Student: The target is a DUF1093 domain-containing protein from Enterococcus: MKKILVTLGMLILAVGGYFGYKYYANTYQAVTAYALTPEKVPTAHQTVDQSGNKIDGWTSYDYTFEFIKQNGEKEIMTYELSGENVTPFAPNTLIKAEISHTRIVSGPNEIKQSEIPATILAELE
The starting nanobody is: AVQLQASGGGFVQPGGSLRLSCAASGFDFSSYGMGWFRQAPGKEREFVSYISRSGDLTYYEDSVKGRFTISRDNSKNTVYLQMNSLRAEDTATYYCAAKPISRGGSIREAYDYWGQGTQVTVSS

Co-folded model of the target and the binder:
Amino acid sequence: MKKILVTLGMLILAVGGYFGYKYYANTYQAVTAYALTPEKVPTAHQTVDQSGNKIDGWTSYDYTFEFIKQNGEKEIMTYELSGENVTPFAPNTLIKAEISHTRIVSGPNEIKQSEIPATILAELE
Amino acid sequence: AVQLQASGGGFVQPGGSLRLSCAASGFDFSSYGMGWFRQAPGKEREFVSYISRSGDLTYYEDSVKGRFTISRDNSKNTVYLQMNSLRAEDTATYYCAAKPISRGGSIREAYDYWGQGTQVTVSS
Repeated sequence: MKKILVTLGMLILAVGGYFGYKYYANTYQAVTAYALTPEKVPTAHQTVDQSGNKIDGWTSYDYTFEFIKQNGEKEIMTYELSGENVTPFAPNTLIKAEISHTRIVSGPNEIKQSEIPATILAELE
Repeated sequence: AVQLQASGGGFVQPGGSLRLSCAASGFDFSSYGMGWFRQAPGKEREFVSYISRSGDLTYYEDSVKGRFTISRDNSKNTVYLQMNSLRAEDTATYYCAAKPISRGGSIREAYDYWGQGTQVTVSS
């Protein structure tokens, strides 16, 4: 009886640990990915918070990037570039980011053509 | 109260066409990107298409690319999915969903509002 209860308790902990790890990995474990910024610069708009309230003095540019990960997989991600003195990316600019399955974890940042693997560059162009 | 009302589903023969509509209310529609998803019985819900808030950018799952067209009319608070060359494997309940601009990341994730869906059945 006690061995069965301990085994069930350990199984519950292992299952909970696995799902906790999967959430963390899907959300925060990132890989390097690359994209081109759009040919058309997004139209600037008033920044709002998630409740729809204006953030005074802030401007936003809405992006949708087609990232190619270092392993060749593609992921399409939205990104809001916002701030008081923000400047949009120039058209057709190479960018690099660290992306998880669900989020842009860091970046995006502009990069030079020399900083991107040739195989990925060929897929972007 | 937020509402996404999907309509336009029905029964159609293979090769046929349907146009889905999704009317939105209770939120600032023009501030949201919109997506279409579908779920067949016994399967997980899958991404079909995404359209940016302005309508300038559209994206499609590979299996529907070239056959489906997403569009929106911000003056009518409505997003559409034109479905052409329908196949039996397109049979599913189709859901529209809204993703806020500020919620960055994958276009497959982080949708705040979901419609109740409309049934599309393609006869075999």
Where do they meet?

Tutor: Nothing here has been assayed; structures and binding effects alike are a model's predictions. Numbering runs sequentially along each chain. In the binder's CDR3, G105 and I107 pair backbones with target strand residues T78 and I76, while S106 hydrogen-bonds to target E75 and loop residue T102. In CDR2, R53 and D56 form salt bridges with target D62 and K40. Each trial modifies the best design so far, called the reference.

Student: What do G104→R and S106→F do in CDR3?

Tutor: They are predicted to diminish binding sharply. G104 originally grazes target T78 and T102, beside the hydrogen bonds of S106, but the variant cannot be placed reliably. Bulky side chains may not fit where the backbones approach closely.

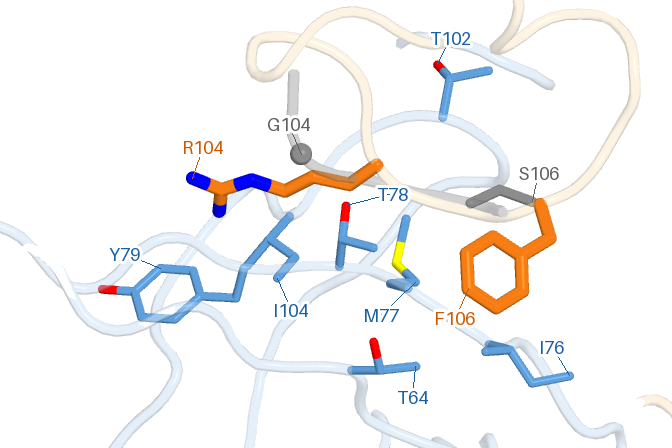
G104→R and S106→F near target M77, T78 and T102, with old side chains gray, new ones orange and target residues blue. These views use one predicted model apiece and draw its polar contacts as dashes; the text counts only contacts that most of the models share.

Student: And D56→K with R108→K?

Tutor: Predicted affinity falls. Binder position 56 trades its salt bridge with target K40 for a hydrogen bond to T43, and CDR3 position 108 loses a faint contact with target E75. Charge reversal near K40 is a plausible cause, though neither mutation is isolated.

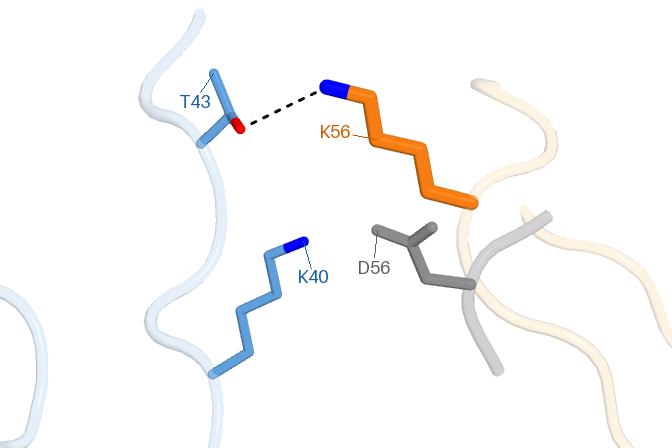
D56→K with target K40 and T43.

Student: What about L57→T with I107→T?

Tutor: Predicted affinity falls steeply, so the start remains the reference. There, CDR2's L57 rests against target T64, and I107 against I76. The variant has no dependable pose; smaller, polar threonines probably cover these strands poorly.

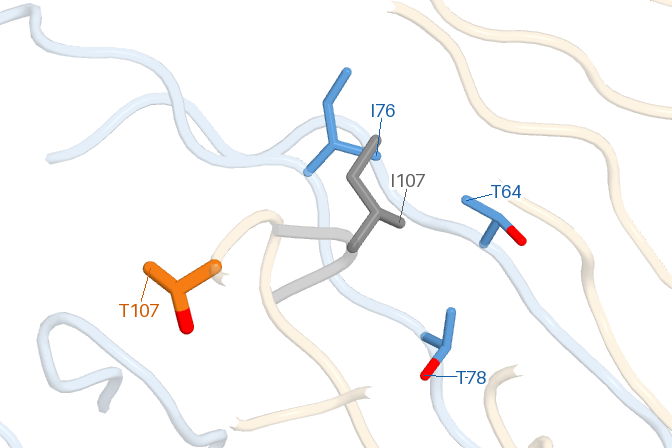
I107→T overlaid on the reference pose, near target T64, I76 and T78.

Student: How do D28→T in CDR1 and P100→Y in CDR3 fare?

Tutor: They are predicted to boost binding, and both enter the reference. Neither old residue holds a steady contact. Now T28 hydrogen-bonds to the target's S51 backbone and touches G52, while Y100 bonds to the backbone of V48 and Q50 and lies against D49 and Q50. Binder R53 also gains a salt bridge to target E80. Engaging this loop likely helps, but the mutations share the credit.

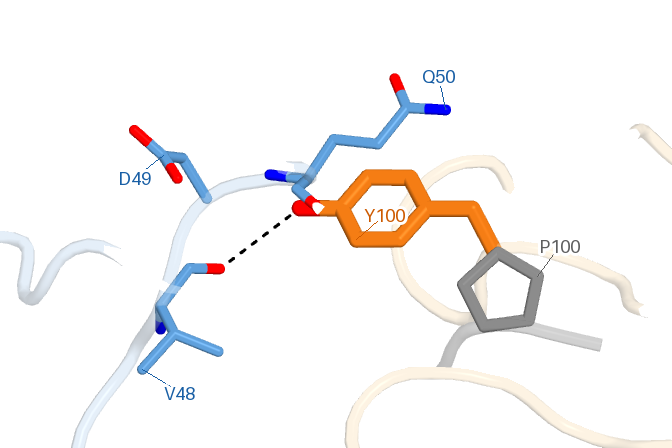
P100→Y with target V48, D49 and Q50.

Student: What does K99→L do in CDR3?

Tutor: Predicted affinity rises greatly, and L99 is carried forward. Both lysine and leucine only brush target T78 here. Elsewhere, binder E109 moves from target T102 to H101, and some loop packing disappears. These contacts don't explain so large a gain.

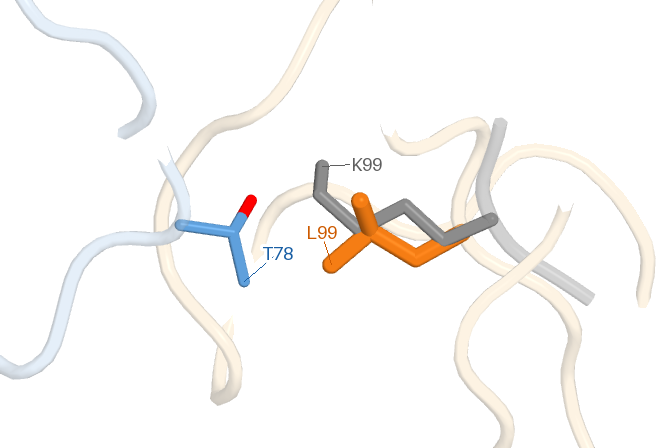
K99→L beside target T78.

Student: And G104→T alone?

Tutor: It is predicted to diminish binding strongly. Glycine skims target T78, whereas threonine contacts target Y79 and I104 and bonds to the latter's backbone. Meanwhile, binder Y50 leaves T78. Added contacts need not help: the loop may depend on glycine's small size or backbone freedom.

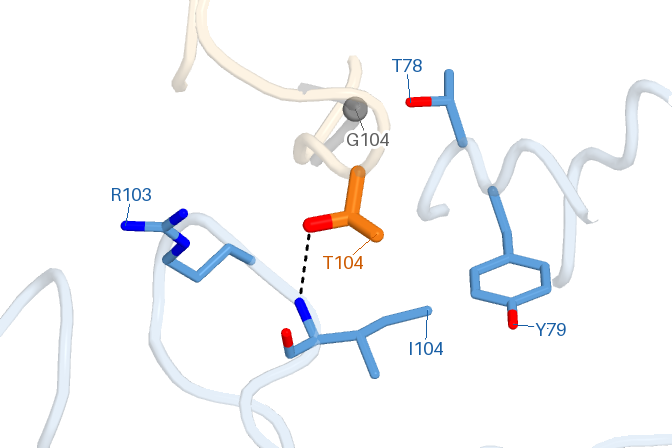
G104→T among target T78, Y79 and I104.

Student: What happens with Y100→H and I107→V?

Tutor: Predicted affinity falls a long way. Valine preserves the packing and backbone pairing with target I76. Histidine still touches target Q50 but lacks tyrosine's bond to its backbone, and binder T28 and Y32 lose their bonds to that loop. This points toward position 100 without proving it.

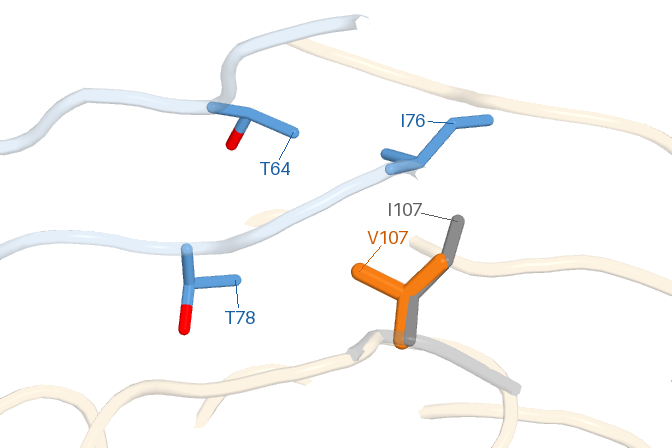
I107→V near target T64, I76 and T78.

Student: How about I101→K in CDR3?

Tutor: This mutation is predicted to diminish binding greatly. Isoleucine sits against target T78; lysine hardly reaches T78 or E80, and binder S102 loses its hydrogen bond to E80. Despite the acidic neighborhood, the position seems to prefer nonpolar packing.

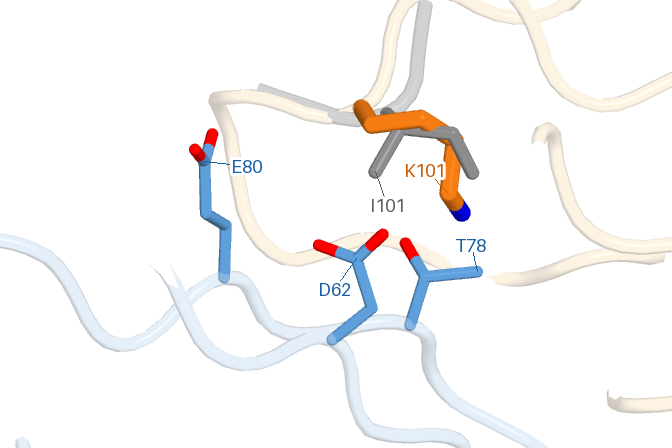
I101→K with target D62, T78 and E80.

Student: And I101→R together with Y32→P in CDR1?

Tutor: Predicted affinity again falls sharply. Proline gives up tyrosine's hydrogen bond to target Q50, and arginine lies against D49 instead of T78. The binder shifts, making some new contacts but breaking its R53 salt bridge to target E80. Either mutation could be responsible.

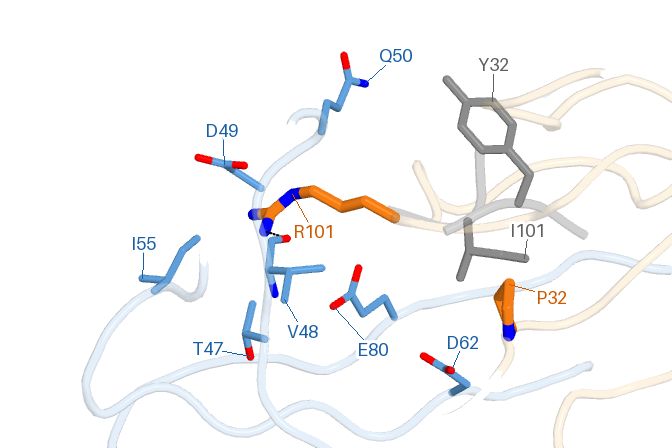
I101→R and Y32→P near target D49, Q50 and E80.

Student: What of Y32→T with Y100→N?

Tutor: The pair is predicted to diminish binding. Both tyrosines hydrogen-bond to target Q50, whereas T32 has no lasting contact and N100 only grazes target Q50 and R103. The shorter side chains probably lack the reach.

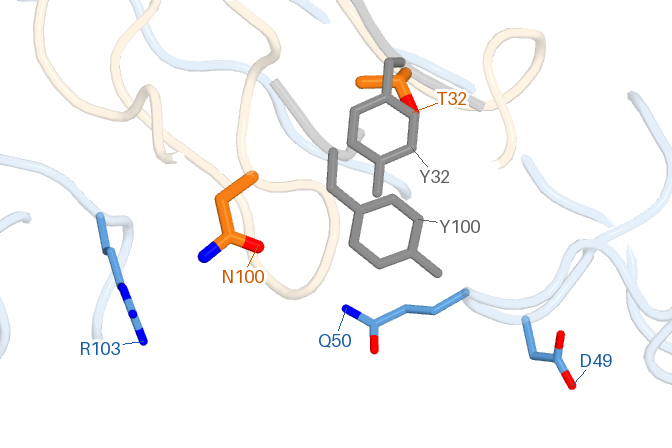
Y100→N and Y32→T near target D49, Q50 and R103.

Student: What follows from S31→N in CDR1 with L57→I?

Tutor: Predicted affinity rises, making this the reference. Where serine merely brushes the target loop, asparagine hydrogen-bonds to the backbone of D49 and Q50. Position 57 touches target T64 lightly either way, and binder Y59 gains a bond to target E66. The longer amide is the likelier contributor, though the trial doesn't separate the two.

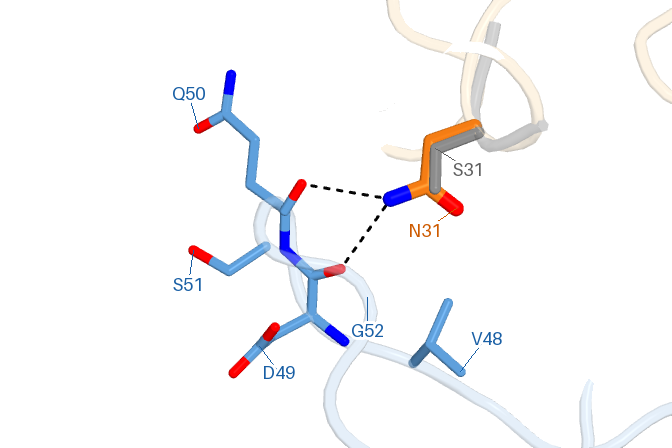
S31→N beside the target loop from V48 to G52.

Student: And A110→Q in CDR3?

Tutor: Predicted affinity falls. Alanine scarcely meets target T102, while glutamine settles against it. The contacts offer no clear reason for the loss.

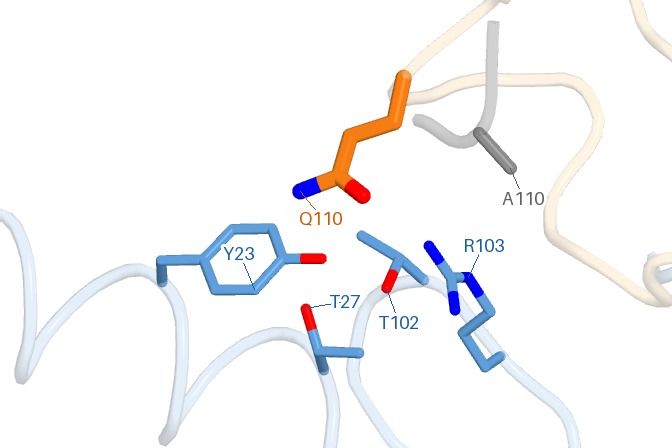
A110→Q near target T102 and R103.

Student: How does Y100→T with I101→K compare?

Tutor: It is predicted to diminish binding severely. Threonine loses tyrosine's hold on target Q50, and lysine contacts Q50 rather than T78. Binder N31 and Y32 also lose their bonds to the target loop, suggesting that CDR1 and CDR3 support each other there. New contacts along the strands apparently don't compensate.

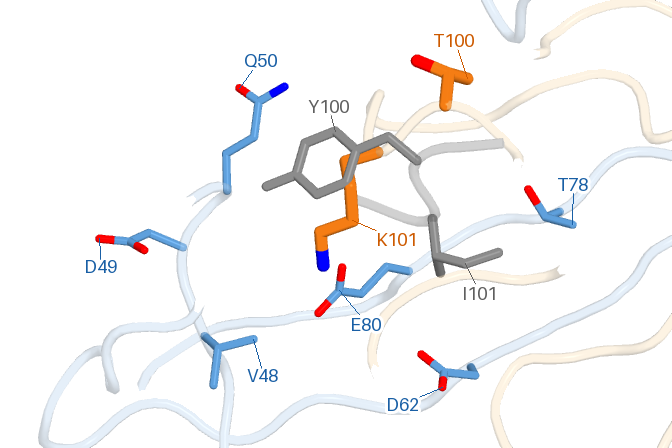
I101→K and Y100→T near target Q50, T78 and E80.

Student: What does R53→H do in CDR2?

Tutor: Predicted affinity falls. Arginine hydrogen-bonds to target H45 and forms salt bridges with D62 and E80. Histidine, shorter and mostly neutral, manages only a hydrogen bond to D62.

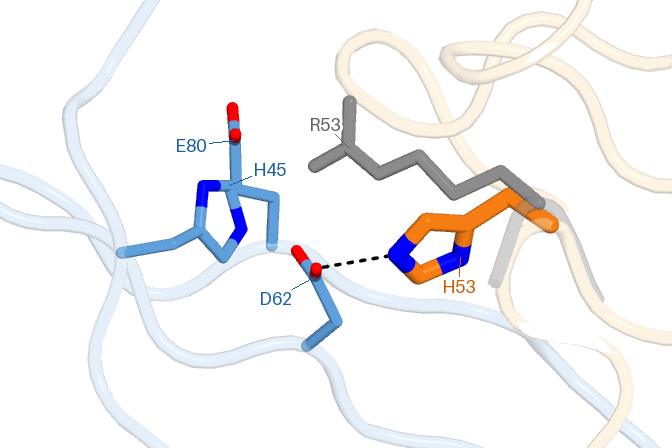
R53→H with target H45, D62 and E80.

Student: And Y100→S with S106→Y?

Tutor: Predicted affinity falls heavily, and no trustworthy pose emerges. In the reference, Y100 holds target Q50, while S106 nestles among target E75, M77 and T102. Serine may be too short for the first site, and tyrosine too large for the second.

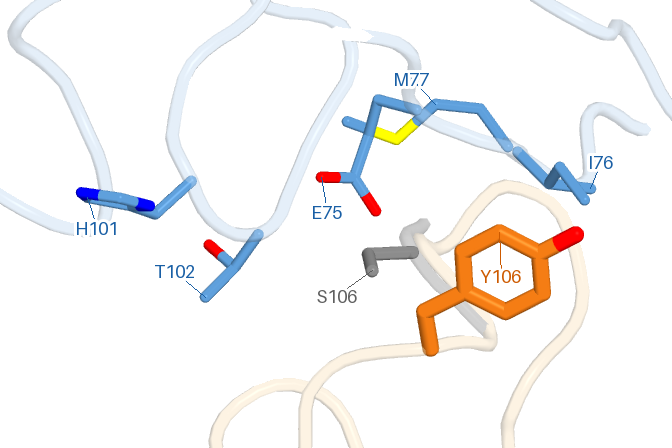
S106→Y overlaid on the reference pose, near target E75, M77 and T102.

Student: What about R53→F?

Tutor: It is predicted to diminish binding sharply. Phenylalanine leans on target D62 but replaces none of arginine's polar bonds. Alongside histidine's milder loss, this suggests the acidic patch favors a positive charge and tolerates a polar ring better than a nonpolar one.

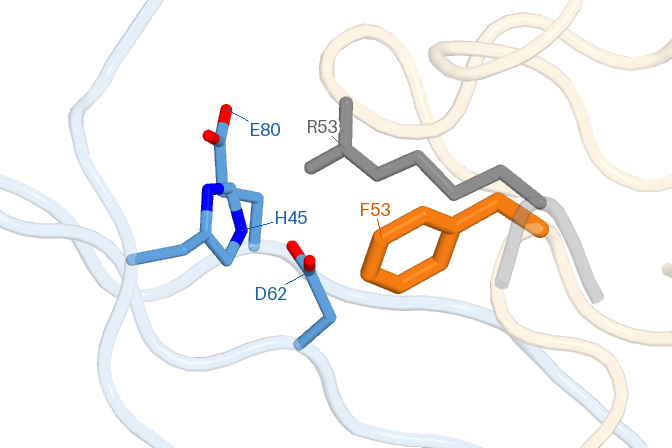
R53→F with target H45, D62 and E80.

Student: And S102→G in CDR3?

Tutor: Predicted affinity is essentially unchanged, and the reference stays. Serine's hydrogen bond to target E80 gives way to a glancing contact, while binder Y50 regains packing against T78. That bond seems dispensable, or its loss is offset.

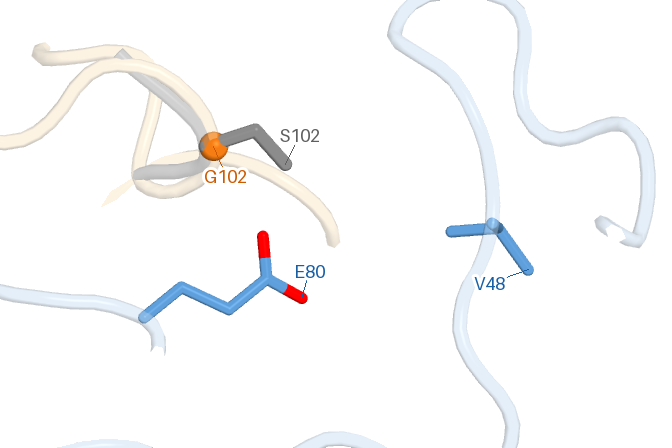
S102→G near target V48 and E80.

Student: Which design comes out best overall?

Tutor: The one carrying D28→T, S31→N, L57→I, K99→L and P100→Y, with a confidently modelled interface and predicted affinity far above the start: AVQLQASGGGFVQPGGSLRLSCAASGFTFSNYGMGWFRQAPGKEREFVSYISRSGDITYYEDSVKGRFTISRDNSKNTVYLQMNSLRAEDTATYYCAALYISRGGSIREAYDYWGQGTQVTVSS

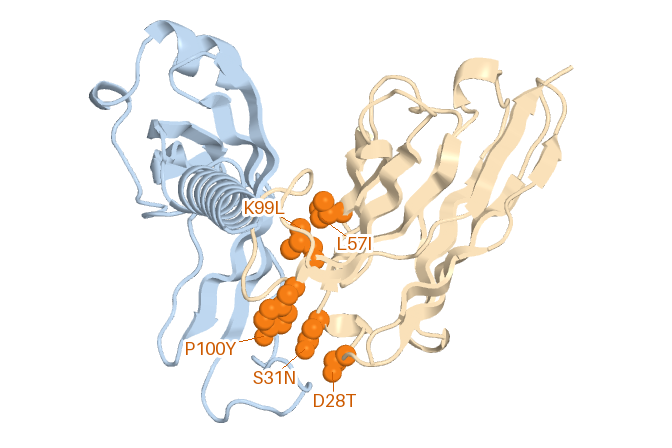
The final complex, with the target pale blue, the binder pale orange and side chains that differ from the start as orange spheres.

Student: So what does this target want from a binder?

Tutor: The predictions favor a CDR3 that pairs its backbone with target I76 and T78 through positions 107 and 105, with glycine at 104, a small serine at 106 and nonpolar isoleucine at 101. They favor arginine at 53 facing target D62 and E80, and strongly prefer leucine to lysine at 99, for unclear reasons. Around target Q50, they favor hydrogen-bonding side chains with enough reach, namely T28, N31, Y32 and Y100, although that evidence comes from paired mutations.

They disfavor enlarging binder position 104, placing a positive charge at 101, removing the one at 53, or putting glutamine at 110. Paired trials also caution against aromatic rings at 106, smaller residues at 32 and 100, lysine at 56, and threonines at 57 and 107.